Side-chain substitutions in a minibinder for a YodL-like protein

The target was a YodL-like protein from Eubacteriales, possibly a single domain of the full protein.

Target sequence: MRSIEMKNRCLLYYGNPVGYRTEQGVVADSMFRREELADWLAKKGLAVQWTDGVYDRLSTGGYQAADGGPALKSCRIWQLGPLAPIAMRFIGLDRMQAEYGGPDLARYQVVYDGAVGTNSLDGIWEAFCRKPLGSDGQPLAISDLIELYDDSGSEFYYVDRTSIVPVQLEAPEQEPGMSMTL

Starting binder, a two-helix design of 68 residues: SREEEIEERIEELFQQIQITWRAMFVTKKKAKRRGPDAAEDMARLEELKAELERLFAELEALKEELAQ

Co-folded model of the target and the binder:
Amino acid sequence: MRSIEMKNRCLLYYGNPVGYRTEQGVVADSMFRREELADWLAKKGLAVQWTDGVYDRLSTGGYQAADGGPALKSCRIWQLGPLAPIAMRFIGLDRMQAEYGGPDLARYQVVYDGAVGTNSLDGIWEAFCRKPLGSDGQPLAISDLIELYDDSGSEFYYVDRTSIVPVQLEAPEQEPGMSMTL
Amino acid sequence: SREEEIEERIEELFQQIQITWRAMFVTKKKAKRRGPDAAEDMARLEELKAELERLFAELEALKEELAQ
């Protein structure tokens, strides 16, 4: 049996699904971070982002979604990076839009990427509100972004002051606040 | 320095906000389920929202002072 292999875009470590291929490289579970795996990825020329929740996602959740029923989506949690201004932290979406033009993913870092056992925002909040996320993240907090995604795309949500609300993260060339013709 | 004092107060407010914020979400989820204490849960939810508003107002005032 191979100790490390990439099979159908899934990174396997001694048969465990520990990561997956992306256009940018590989996302792998930080629980399995070690020299053997990191060296193998480097030899393949694959950039790696180490994050939490990947093993759970690939072994129990959305990776195995049933063909005939509602599939669980994958979940990324994004948090403002350490260089973000303190004024930007813990503000509502209206303030983020007015002062900064909306959330900018370039200022955020992924602190979780994987399954959560639910597609509901209440369930996602419950899963992440009390524990630090990954090696660099904090528990889910105001100003964070939740991304729910599958093969058809991503939906982003902003953790507002009293609720979690949908947010559009589009390129500046398009008018960001979508024109509505009613 | 005054700047460091403001930053320390902001960090303290962050902790207070997080505690109240979590309590608000727990209470909101309980109220949605319409359990036997639903009316009490709704009253507590309003109290927690009001406390959050006070904490956010103080936080924003400190951020404005820091920006001067």

The site included nonpolar target residues such as I86, F90, W125 and I142, the loop around R161, and the charged R95 and D122. All structures and binding effects were computed by prediction, not measured. Each variant was built on the best design so far, called the reference, and compared with it.

1. The first variant changed Q to A at position 18, K to R at 32 and E to R at 53. Q18 had packed against target A141, K32 had paired with target D122, and E53 had no steady partner. Predicted affinity fell. R32 kept the salt bridge, but A18 and R53 made no lasting contact, so shortening residue 18 may have cost useful packing.

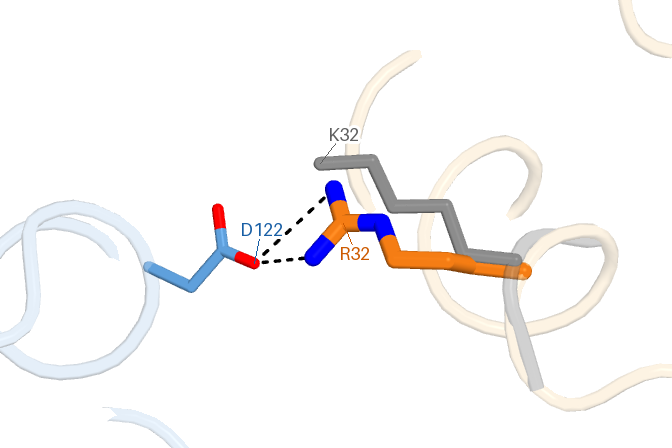
K to R at position 32 near target D122, overlaid on the variant's pose, with the old side chain gray, the new orange and target residues blue. The close-ups each come from a single predicted structure, whose polar contacts are dashed; the discussion ignores those that don't recur across predictions.

2. Next came F to W at position 14, E to Q at 60 and K to R at 63. The old residues had respectively touched target F90, paired with R95 and hydrogen-bonded to the A87 and R89 backbone. Interaction was predicted to be strongly disfavoured. No reliable pose emerged; added bulk or the lost charge pair could have been responsible.

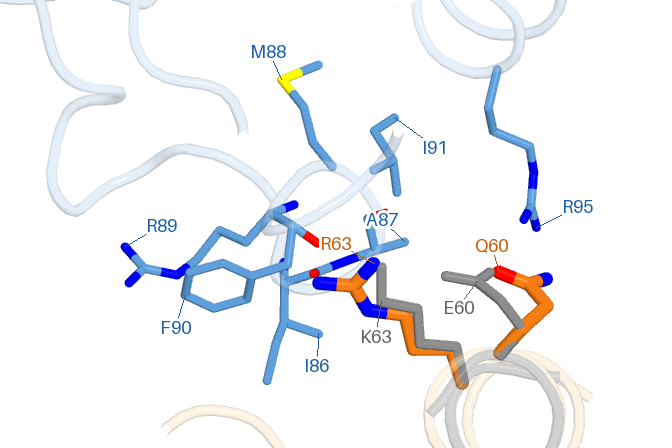
K to R at 63 and E to Q at 60, overlaid near target A87, R89 and R95.

3. E to L at position 53, which lacked a steady contact, accompanied F to W at 56, which had rested on target I142 and R161. Modelled association deteriorated sharply. The binder could not be placed with confidence, perhaps because tryptophan's fused rings were too wide for position 56.

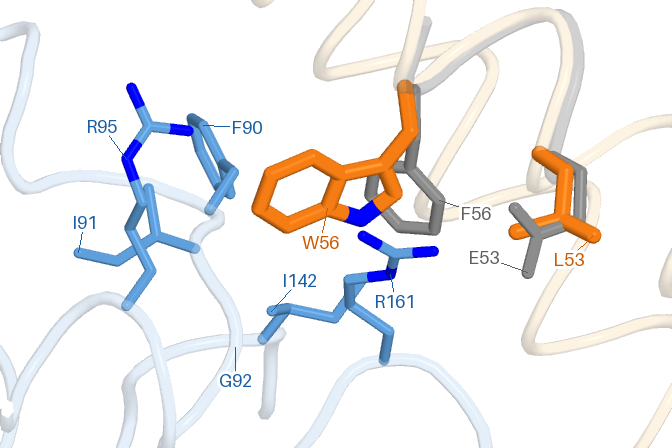
F to W at 56 and E to L at 53, overlaid near target I142 and R161.

4. This variant combined W to T at position 21, K to R at 32 and K to N at 63. W21 had spanned target W125, L140 to I142 and V159 and hydrogen-bonded to the R161 backbone; the lysines had held target D122 and the backbone around A87. It was predicted to be a much weaker binder. Its placement was uncertain, and threonine probably could not cover the broad patch left by tryptophan.

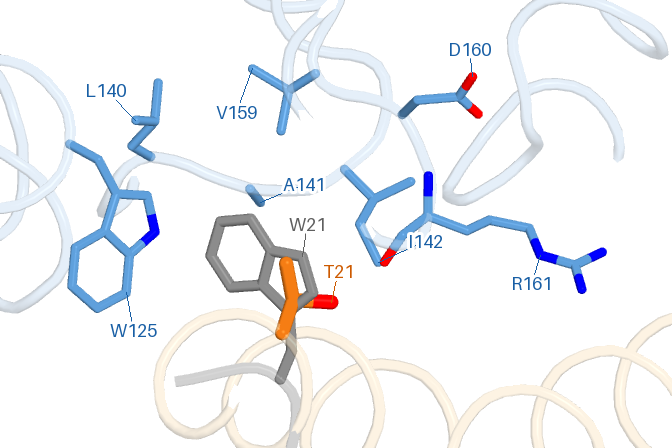
W to T at 21, overlaid near target W125, I142 and V159.

5. The substitutions were E to I at position 11, W to V at 21 and K to N at 29. Beside the extensively packed W21, E11 had no steady partner and K29 only grazed target D122 and E126. The prediction was far poorer binding. Again no dependable pose formed, suggesting that a small hydrophobic group could not stand in for W21.

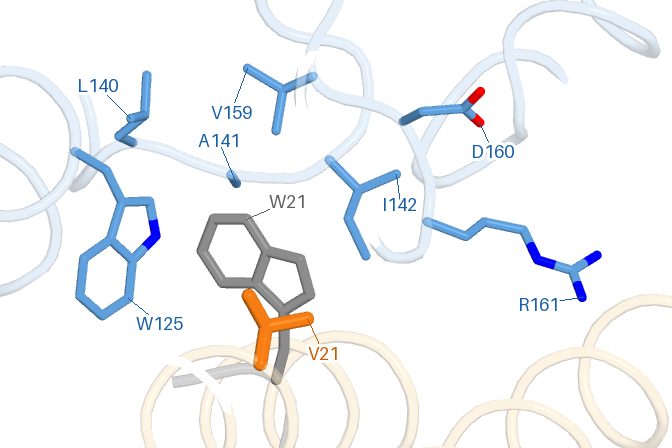
W to V at 21, overlaid near target W125, I142 and V159.

6. F to W at position 25 was paired with F to Y at 56. F25 had lain against target W125 and T162 to I164, and F56 against I142 and R161. In the model, the variant bound far better, and it became the reference. W25 covered target W125, S163 and I164, while Y56 kept its packing and added a hydrogen bond to the R161 backbone. Binder W21 also shifted away from target L140 to I142 and bonded to the D160 backbone. The larger ring and the new hydroxyl may both have helped, but neither was tested alone.

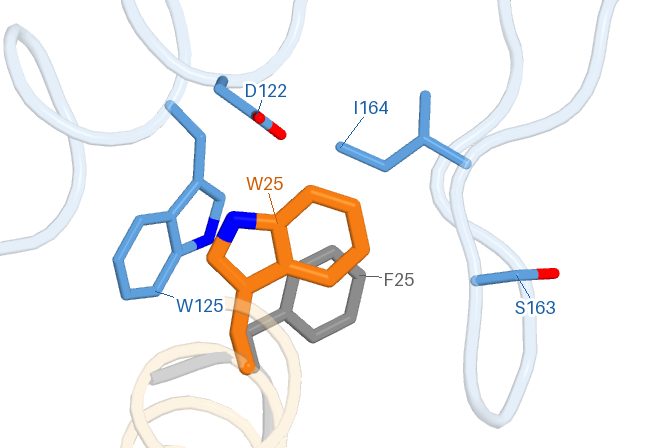
F to W at 25, overlaid near target D122, W125, S163 and I164.

7. W to S at position 21 came with M to F at 24. W21 had contacted target W125 and the stretch from V159 to I164, and M24 had touched T162. Computed affinity dropped. S21 reached only target W125, and F24 found no new partner, so the loss of tryptophan's packing and hydrogen bonds was the likely cause.

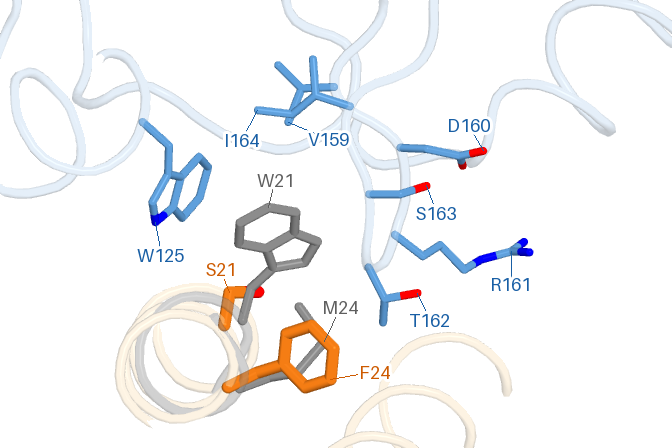
W to S at 21 and M to F at 24, beside target W125 and V159 to I164.

8. The changes were T to A at position 27, E to M at 46 and K to L at 49. Only K49 had reached the target, brushing T162. Interaction was predicted to be disfavoured. L49 packed on T162, while A27 and M46 remained unengaged. Binder F14 lost target I86 and other contacts rearranged, so the cost may have been indirect.

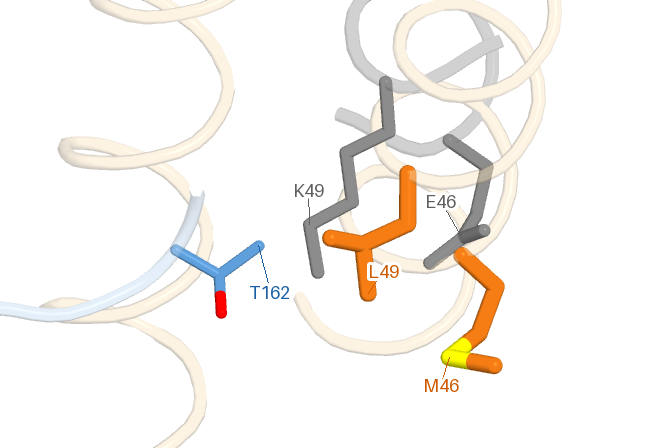
K to L at 49 and E to M at 46, with target T162.

9. This variant carried P to I at position 36, L to R at 52 and E to Q at 53. The loop residue P36 had touched target Y14, L52 had skimmed R161 and T162, and E53 now paired with R161. Predicted association worsened greatly. No trustworthy pose resulted. Removing an acid and adding a base near target R161 may have replaced attraction with repulsion.

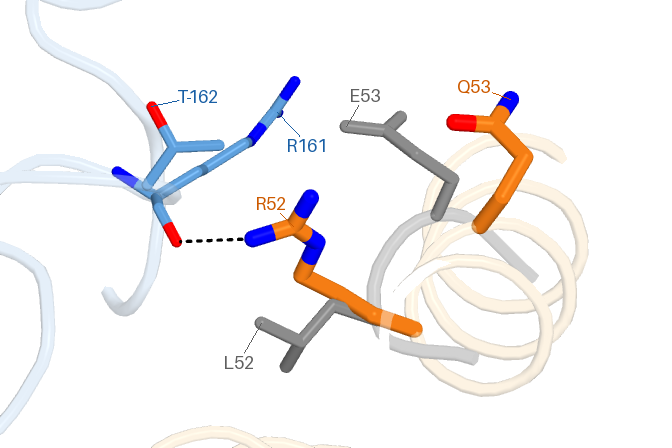
L to R at 52 and E to Q at 53, near target R161 and T162.

10. F to Y at position 14 joined G to V at 35 and E to L at 53. F14 had packed on target I86, R89 and F90, G35 had no steady contact, and E53 had bridged to R161. The variant was expected to be a weaker binder than the reference. Binder Y14 retained only F90, and L53 gave up the salt bridge, losses that apparently outweighed V35's new packing on target Y13 and Y14.

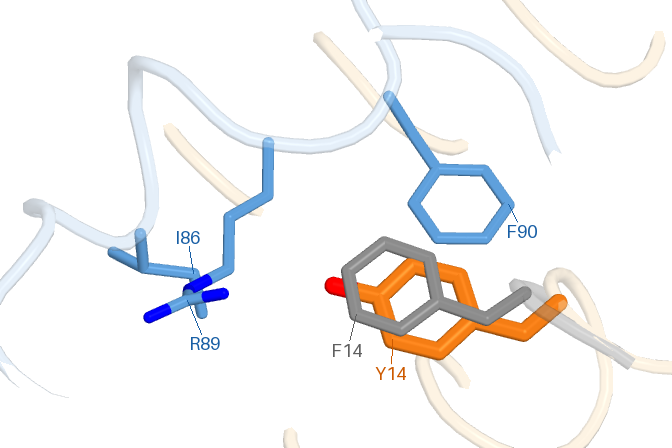
F to Y at 14, beside target I86, R89 and F90.

11. The substitutions were K to E at position 29, K to M at 32 and L to Y at 66. K29 had packed on target D122 and paired with E126, K32 had grazed N16, and L66 had no steady partner. Predicted binding was poorer. Y66 reached target I86, but M32 only brushed D122 and E29 lost contact, probably because a carboxylate did not suit this acidic patch.

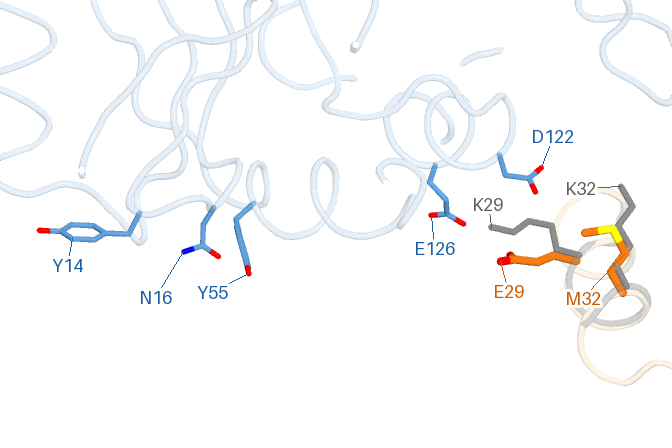
K to E at 29 and K to M at 32, near target N16, D122 and E126.

12. E to A at position 8, which had no steady contact, accompanied K to L at 49, at the margin of target T162. The modelled binder bound less well. Neither new residue gained a firm contact. As in variant 8, which shared L49, binder F14 lost target I86, but the local contacts did not explain why.

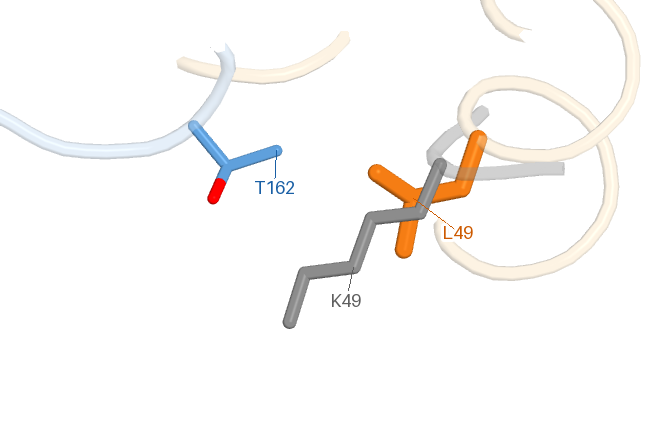
K to L at 49, with target T162.

13. Next were F to I at position 14, M to L at 24 and P to M at 36. These residues had touched the target's I86, R89 and F90 patch, T162 and Y14, respectively. Predicted affinity declined. L24 kept its contact, but I14 held only F90 and M36 disengaged. Binder I17 and K63 also lost contacts, suggesting a looser fit around target A87 and F90.

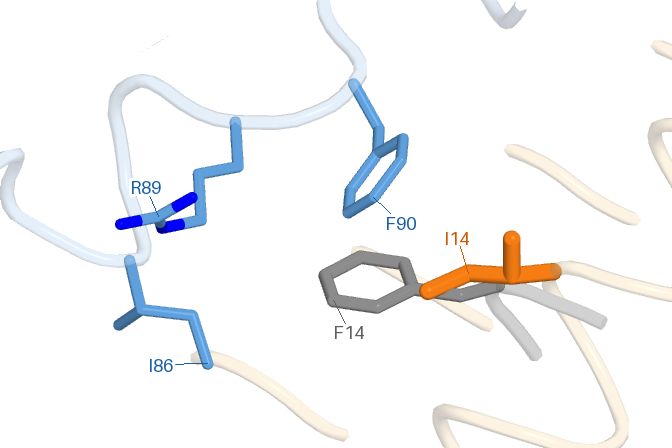
F to I at 14, beside target I86, R89 and F90.

14. W to H at position 21 was combined with L to F at 59. W21 had sat between target W125 and the V159 to I164 stretch, while L59 had brushed R89 and F90. The computed interaction was heavily disfavoured. The pose was unresolved; histidine may have been too small and polar, or F59 too bulky.

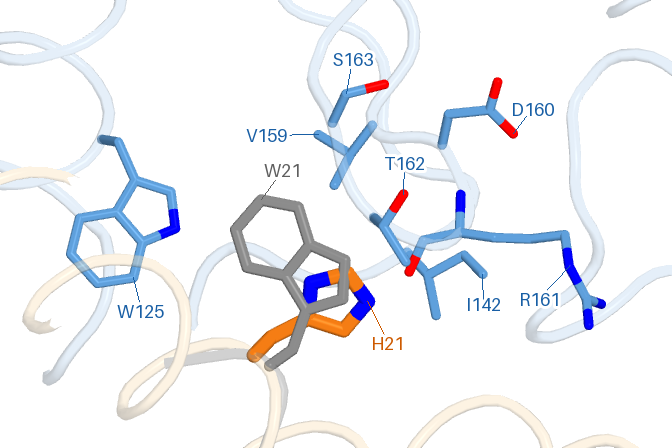
W to H at 21, overlaid near target W125 and V159 to S163.

15. R to L at position 22 came with K to E at 49. R22 had packed on target W125 and C129 and hydrogen-bonded to the latter's backbone, whereas K49 had grazed T162. Association deteriorated markedly in the prediction. Without a credible pose, the lost hydrogen bond could not be separated from the charge reversal as a cause.

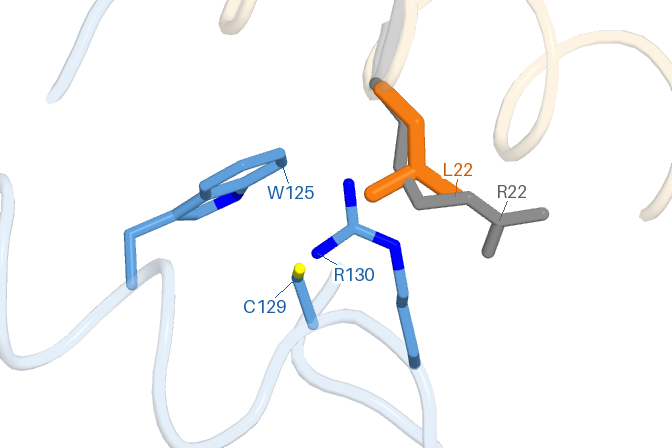
R to L at 22, overlaid near target W125, C129 and R130.

16. The variant carried F to L at position 14, R to F at 33 and L to I at 59. F14 had covered target I86, R89 and F90, R33 had touched M31, and L59 had skimmed R89 and F90. It was predicted to be a far weaker binder. F33 found target Y13, N16 and F32, and I59 still grazed F90, but L14 kept only F90, and binder I17 and Q18 lost contacts. New peripheral packing apparently could not offset these losses.

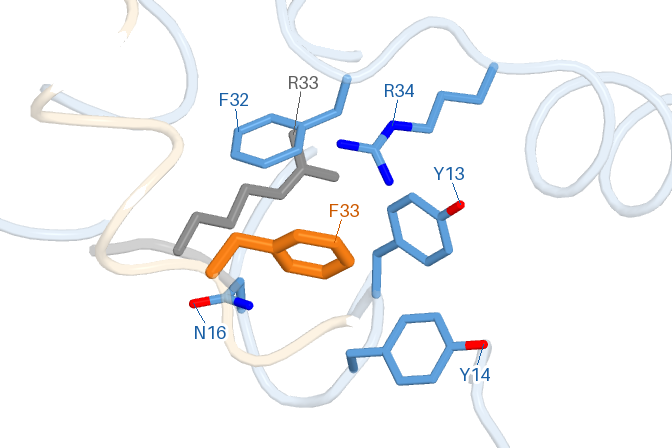
R to F at 33, overlaid near target Y13, N16 and F32.

17. The changes were E to Y at position 11, K to I at 29 and K to Y at 63. E11 had no steady partner, K29 had engaged target D122 and E126, and K63 had packed on I86 and A87 and bonded to the A87 and R89 backbone. Predicted binding improved, and this variant became the reference. Y11 packed on target I86, and I29 on D122, W125 and E126. Y63 covered I86, A87 and I91 and hydrogen-bonded to the I86 and R89 backbone. Broader nonpolar contact probably outweighed the lost K29 salt bridge, although no substitution was isolated.

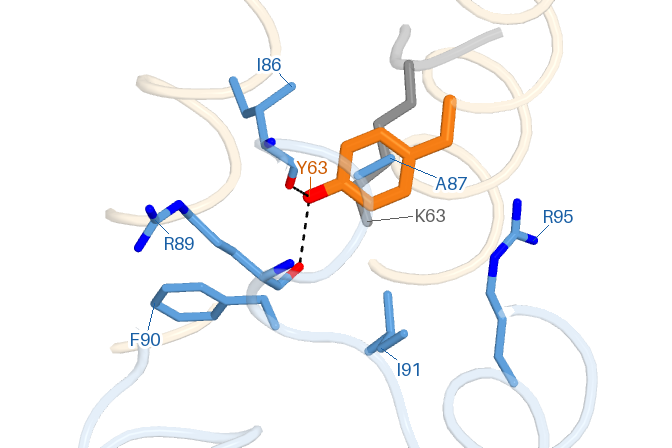
K to Y at 63, beside target I86, A87, R89 and I91.

18. R to I at position 22 accompanied K to R at 28. R22 had touched target W125 and bonded to the C129 backbone, close to the like-charged R130; K28 had bonded to the T162 backbone. In the model, binding was about the same, and the reference was retained. R28 kept its bond, while I22 touched only W125. Relief of repulsion may have balanced the lost hydrogen bond, which hinted that K to E at 49 had contributed to the decline in variant 15.

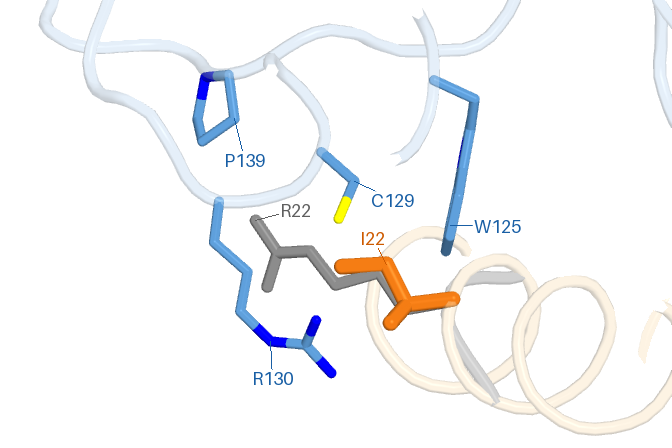
R to I at 22, beside target W125, C129 and R130.

The best design was variant 17, carrying Y11, W25, I29, Y56 and Y63. It had a confidently modelled interface and was predicted to bind far better than the starting design.

Final sequence: SREEEIEERIYELFQQIQITWRAMWVTKIKAKRRGPDAAEDMARLEELKAELERLYAELEALYEELAQ

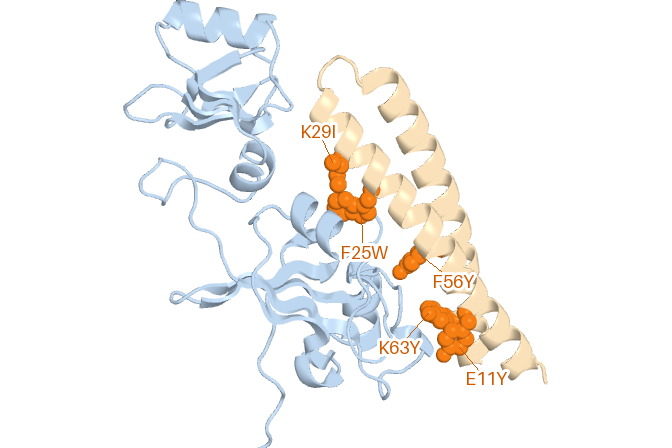
The final complex, with the target pale blue, the binder pale orange and side chains differing from the start as orange spheres.

For this target, the predictions favoured aromatic packing combined with hydrogen bonds to exposed backbone. On the binder's first helix, that meant tryptophans at 21 and 25 around target W125, phenylalanine at 14 on I86, R89 and F90, and glutamine at 18 beside L140 and A141. Tyrosine at 11 and isoleucine at 29 extended the packing, while binder K32 and R33 paired with target D122 and E126. On the second helix, tyrosines at 56 and 63 both packed on and hydrogen-bonded to the target's I86 to G92 segment in the final model. Position 22 accepted isoleucine when 28 was arginine.

The predictions argued against replacing binder W21, F14 or K49, placing tryptophan at 56 or an acid at 29, and removing the acid at 53 near target R161. Because substitutions always came in groups, these preferences remained inferences, best supported where several variants agreed, as at positions 14 and 21.